Side-chain replacements in a nanobody against a DUF1080 domain-containing protein

The starting design was a 126-residue nanobody (VHH), modelled on a DUF1080 domain-containing protein, possibly a single domain of it. All structures and binding outcomes here were computed, not measured.

Target: MEQQRVFGDFHTILSEGKVWKIGGFPLPDGSFWEYREPDAVVIVRNGILYVRAPLSRQHNQIQILDNAKHMYYSVEEVEVPESGEVTFELQIRARTQGTVPGDLYDGYVSLNLLDFSTGAALDFFASNDKYASVYAVLPFPGVQVPESDKTRFFCIFKEEDTHFKPQEFNTYTITYNRSEDEAVFYVNGQEVRRENNIPIKFNKFTIALGIMTEKDLTPQGSVSVHGQTVIAEYSPVTVTIKE

Starting design: QVQLVESGGGLVQAGGSLRLSCAVSGRSVNRYSVGWFRQAPGKEREFVAGILRSSSTTYVADSAKGRFTISRDNAKNSVYLQMDSLKPEDTALYYCAAIQGYFFGSNPLEEYFEYWGQGTQVTVSS

This is the structural model for those sequences.
């Protein structure tokens, strides 16, 4: 049995969306930190989400990393079947201006599949000249463990340029099978990464689309932003469930 | 191809100091989180200290806190483990290991680390 859903309707971002909402996290004072770059240009045309974000906003006090972010989350989560597989597929065009050559983490366009209850994540990052697949378990707000159990948290990047068409639309596909504990990553129909024996199962996925940097915090403050711009174009996300 | 080469091991008297170096080749060291592990004869390999990529964030195992310091020098593409107030119990083969990504806490599993050096011997005489 196969079911298919399409997470498109990007126009709902522009009208405070029923399908997509701005990402972020609560601050200790009760306010909400939005993953929104103030000078971002957001355009929806022919079903494509276009975001051009000159990066200027620092995040260095609230997260474990110095990340500039402009991110949208799906309002609805995708339930994972007990058996069978769930597949997420979209096309992304990633371009950057003024980024450090060869440094993916100086500005990238992302697809993120997130389980906020466990911290587990499956991602693709893309820039002008390369992409990375990402498998992680992260300490999201609300995911707390004793200090002795923090070994469950990690993030593993695999940077590649195989099968990639720089600065053009590429098709990104992530498949997860809960009963097999397996996740598979594809670029333009070609397998680029396979994770077996996933220690933290995914029960649900929030889809997140957006622009990020990823730098470490420094004693001198944030180094995430230095005048670079990231440009993202997203097709709708097709989700296929085969049981 | 990333390669890690340790150096700086040797024989030292208890209370002495050594500085281990982990030279990284093939890619910039600041793209990796780097950890030091050690294995004494007949024992399991254990985490000693680590430094997150592009960061001053470090972790040190309880057995080494206050005595060992980890640092990174991007210009020399290297990570250092400064070991002070050495004890006979610190005698071990010390390994440098790296992951393209992050680990968290002072007890990361060695299975997270993708690249490993051959090790450098530290012997602390009583």

Numbering is sequential along each chain, not by an antibody scheme. CDR3 lay along a target strand, with Q100 and Y102 hydrogen-bonded, backbone to backbone, to target F157 and C155. Binder I99, F104 and Y112 packed around target F153, F154 and I156. In CDR1, R27 and R31 formed salt bridges with target E159. In CDR2, R53 rested on target Y105, and S54 and S55 on target D216.

1. One would expect the Q100N mutant to bind more tightly than the starting design. The shorter CDR3 amide kept its hydrogen bonds to target F157 and E159 but stopped packing on E159, and binder S54 lost its bond to target D216. These contacts did not explain the gain. Q100N was carried forward.

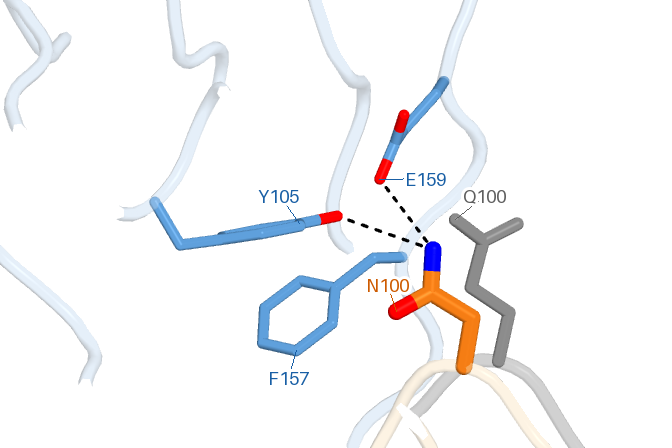
Q100N beside target Y105, F157 and E159, with the old side chain gray, the new one orange and target residues blue. Only one of the repeated predictions is pictured each time, with dashes for its possible hydrogen bonds; the discussion ignores those that don't recur across predictions.

2. R31H/R53T/P108S was predicted to be a much weaker binder than the best design so far. The model could not place it reliably. R31 had paired with target E159 and R53 had covered target Y105 and F157, so losing these arginines seemed likelier to matter than losing P108, which had no stable contact.

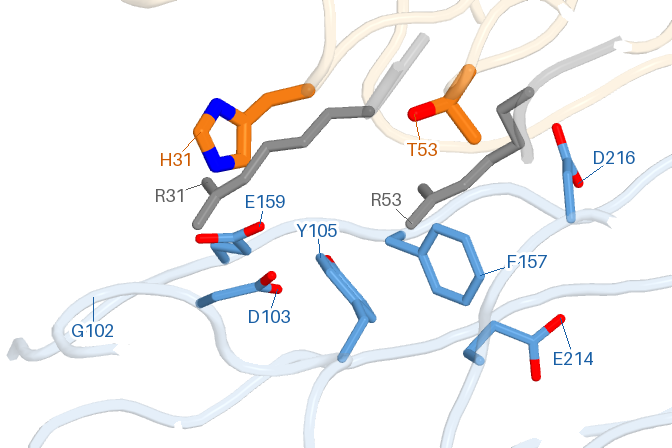
R31H/R53T near target D103, Y105, F157 and E159.

3. Following R31E/G101D, predicted binding was sharply reduced. No dependable binding position emerged. Glutamate may have repelled target E159, the former partner of R31, while aspartate added charge and bulk where G101 had grazed target C155 and F157.

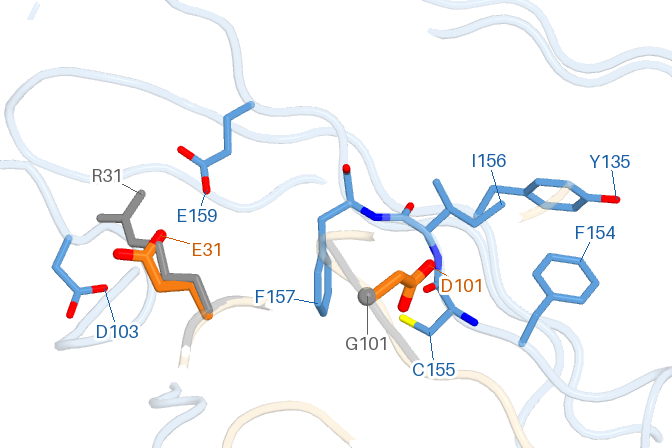
R31E/G101D laid onto the earlier design's pose, near target C155, F157 and E159.

4. With T57M/N100I, the model indicated that binding should weaken. Position 57 in CDR2 made no lasting contact either way. I100 kept the backbone bond to target F157 and also packed on target Y105 and E159, but its nonpolar side chain could not hydrogen-bond to E159, a possible cost.

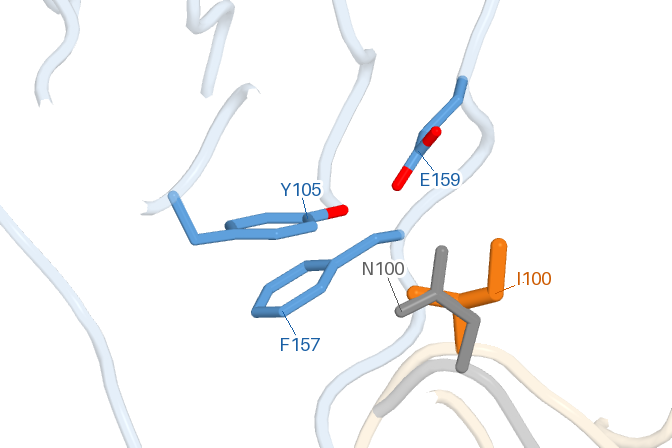
N100I beside target Y105, F157 and E159.

5. In predicted binding, R31L/G105P was a large step backward from the best design so far. Leucine gave up the salt bridge to target E159 and found no new partner. Proline only brushed target K150 and T151 and may have constrained CDR3 where glycine had allowed flexibility.

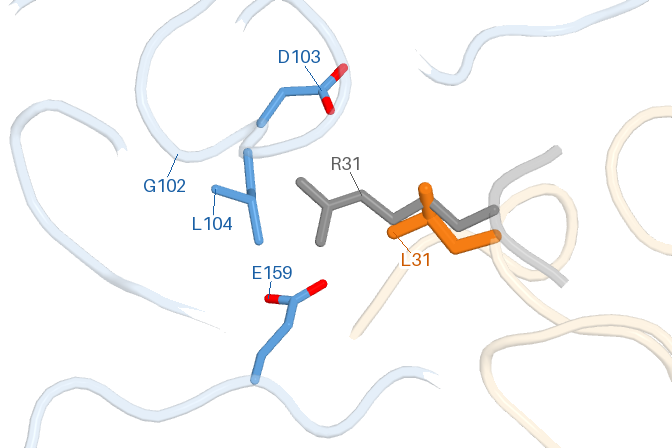
R31L near target G102, D103, L104 and E159.

6. The N100D/G101Y/F104L mutant was expected to bind far more weakly than the best design so far. Its placement was uncertain. Possible causes were an acid beside target E159, a bulky ring replacing glycine along the strand, and loss of the aromatic ring that had covered target F153 and F154.

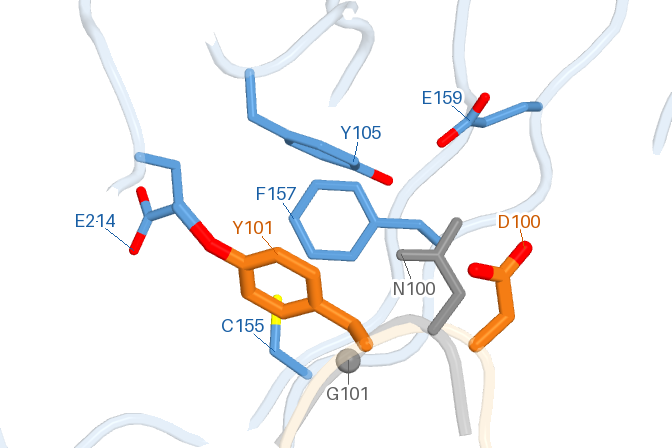
N100D/G101Y near target Y105, C155, F157, E159 and E214.

7. Y102D gave a much weaker predicted binder than the best design so far. The backbone bond to target C155 survived, but packing on C155 and F157 disappeared. This patch apparently needed the tyrosine ring, and a new salt bridge from binder R53 to target E214 did not compensate.

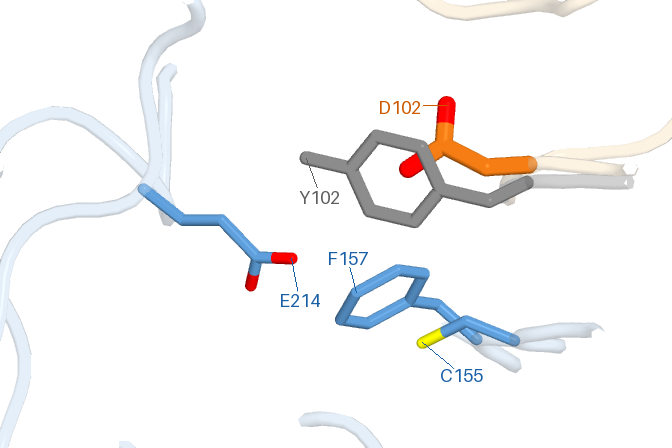
Y102D beside target C155, F157 and E214.

8. After G101Q/N107Y, computed binding fell steeply. The model settled on no trustworthy arrangement. Both original CDR3 residues had made only glancing contact, G101 with target C155 and F157, and N107 with target T151. Larger side chains may have crowded the loop.

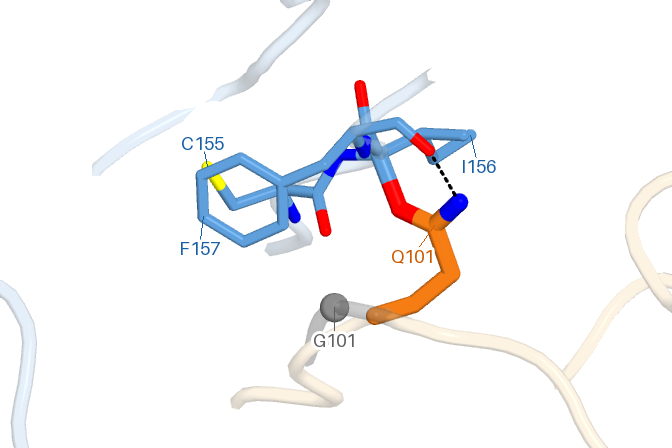
G101Q near target C155, I156 and F157.

9. When R31Y/S54R/S55Y was applied, binding was predicted to strengthen. Y31 traded the salt bridge to target E159 for a hydrogen bond to D103 and packing on D103 and Y105. Serine 54 had only packed on target D216, whereas arginine formed a salt bridge with it and bonded to the backbone of E214 and L217, a good match for this acidic loop. Y55 reached target Q63 and I64, where serine had lacked stable contact. The replacements could not be credited separately, and all were carried forward.

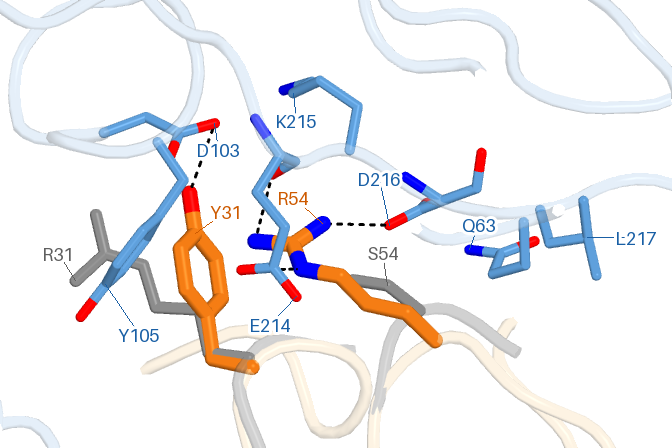
S54R and R31Y with target D103, Y105 and the loop from E214 to L217.

10. For modelled binding, R27L/Y102R/N107Y was a major setback from the best design so far. L27 lost the salt bridge to target E159, while Y107 packed on target K150. R102 gained salt bridges to target E214 and D216 but, like aspartate earlier, stopped packing on C155 and F157. Charge pairing seemed a poor substitute for the ring.

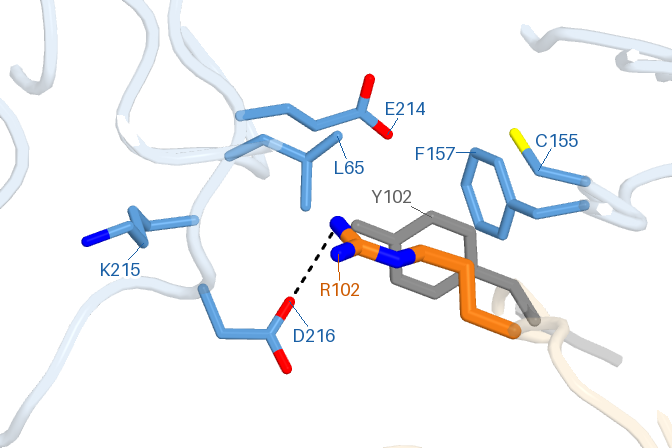
Y102R near target L65, C155, F157, E214 and D216.

11. One would expect N100V/Y102R to bind much more weakly than the best design so far. Valine lost the side-chain hydrogen bonds to target Y105 and E159, and R102 again paired with target E214 without packing on C155 or F157. Both backbone bonds to the strand persisted, but the nanobody shifted.

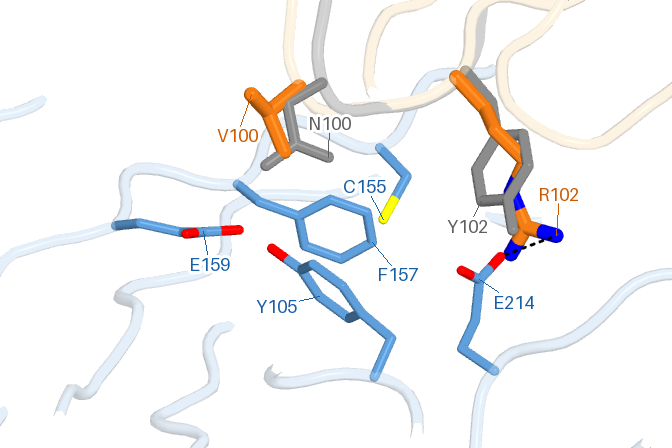
Y102R and N100V near target Y105, C155, F157, E159 and E214.

12. N100Q, restoring the original glutamine, yielded a far weaker predicted binder than the best design so far. Q100 still bonded to target F157 and E159 but now only packed on Y105, and binder R54 lost its bond to the backbone of target E214. These modest changes hardly accounted for so large a drop.

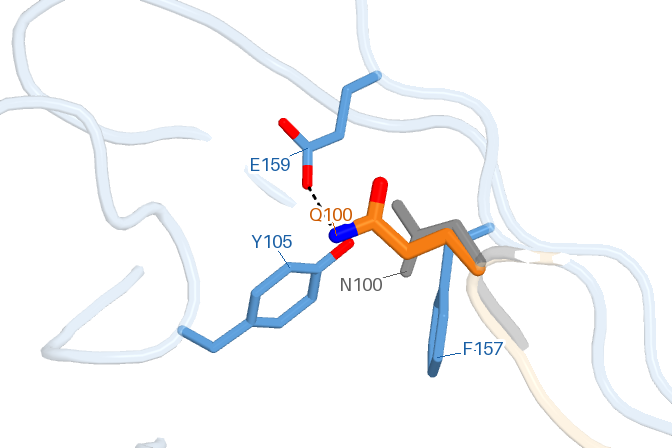
N100Q beside target Y105, F157 and E159.

13. Following Y31W/Y55H/F104P, predicted binding was greatly reduced. W31 still packed on target D103 and Y105 but lost the hydrogen bond to D103, and H55 gave up packing on target Q63 and I64. P104 lost close packing on target P139, F153 and F154, along with the backbone bond to F153. Any of these could have contributed.

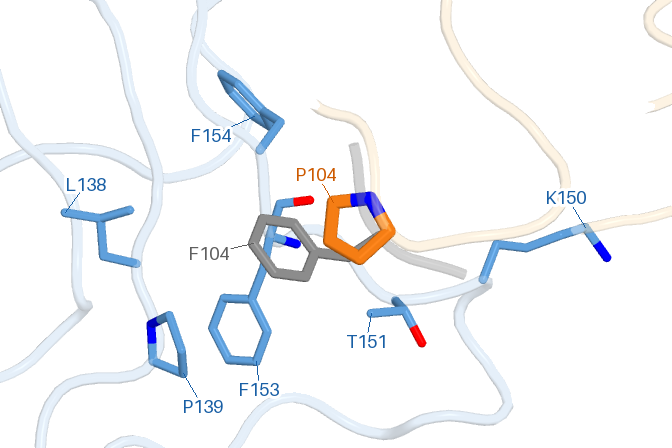
F104P near target P139, K150, T151, F153 and F154.

14. With I99F/N100Q, the model suggested that binding should strengthen. F99 packed on target I156 as isoleucine had, and Q100 hydrogen-bonded to target Y105 and packed on F157 and E159. Since N100Q alone had fared badly, the difference pointed to F99, whose larger ring may have seated CDR3 better. Both replacements were carried forward.

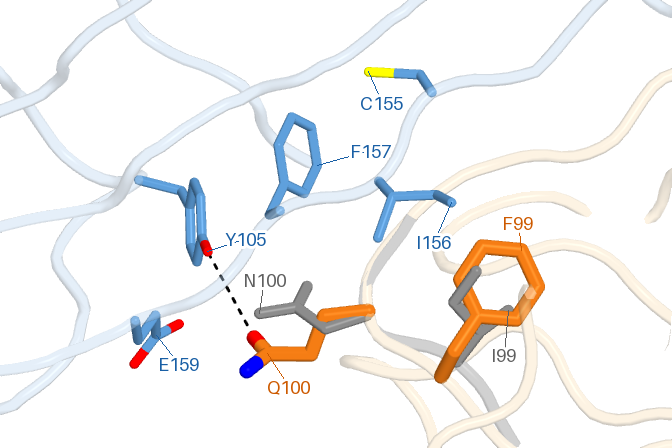
N100Q and I99F near target Y105, C155, I156, F157 and E159.

15. In predicted binding, R54M/F99I/Y112R fell far behind the best design so far. Uncharged methionine lost the salt bridges to target D103, E214 and D216 and merely packed on D216. I99 still touched target I156, and R112 target F154 and I156, but both positions had lost their rings. Reversing I99F probably added to the cost.

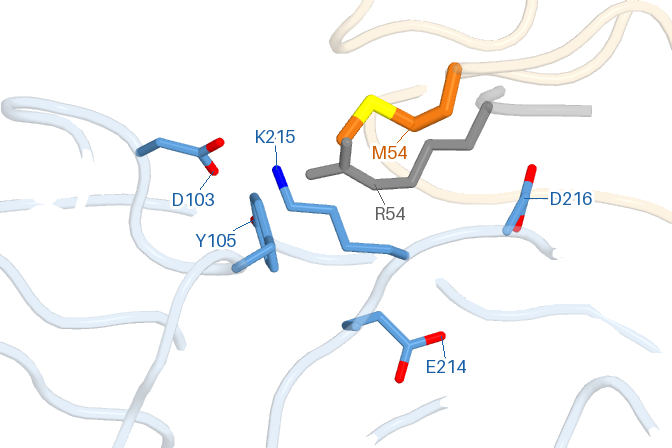
R54M near target D103, Y105, E214, K215 and D216.

16. The Y112T mutant was expected to bind far more weakly than the best design so far. Threonine kept contact with target I156 but not F154, suggesting that this CDR3 position needed enough reach to span both. Binder N30 and Y31 also lost their hydrogen bonds to target D216 and D103, respectively.

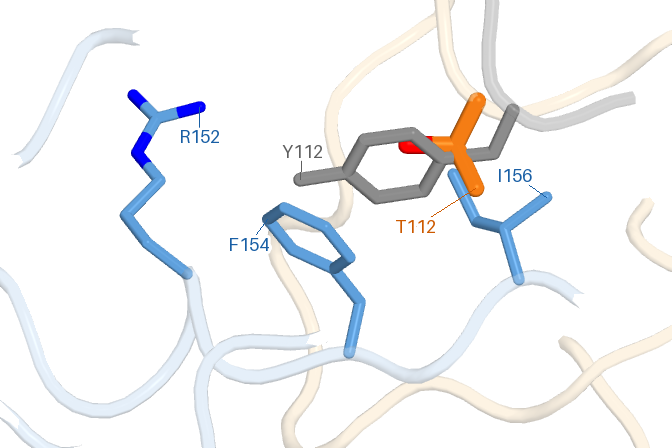
Y112T near target R152, F154 and I156.

The best design overall was mutant 14, which differed from the start by R31Y/S54R/S55Y/I99F. Its interface was modelled with confidence, and it was predicted to bind much more tightly than the starting design.

Final design: QVQLVESGGGLVQAGGSLRLSCAVSGRSVNYYSVGWFRQAPGKEREFVAGILRRYSTTYVADSAKGRFTISRDNAKNSVYLQMDSLKPEDTALYYCAAFQGYFFGSNPLEEYFEYWGQGTQVTVSS

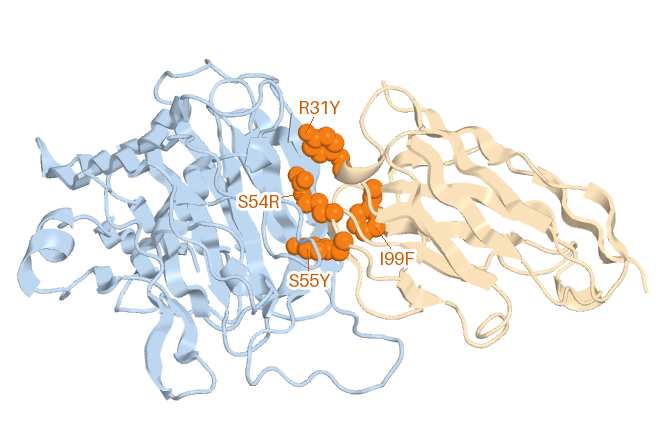
The whole final complex, with the target pale blue, the binder pale orange and side chains that differ from the start as orange spheres.

The predictions favored a CDR3 paired with the target strand through binder positions 100 and 102, with aromatic side chains over its hydrophobic residues: F99 on target I156, Y102 on C155 and F157, F104 on F153 and F154, and Y112 on F154 and I156. Position 100 suited an amide, though the preferred length depended on the other replacements present. The target's acidic residues were best met by binder R27 at E159, R53 at E214, and R54 among D103, E214 and D216, flanked by Y31 and Y55 hydrogen-bonding to target D103 and Q63.

The predictions argued most directly against aspartate at binder position 102 and threonine at 112. Replacing G101, putting arginine at 102, introducing proline into CDR3 and placing acids near target E159 also fared poorly, though only ever alongside other replacements.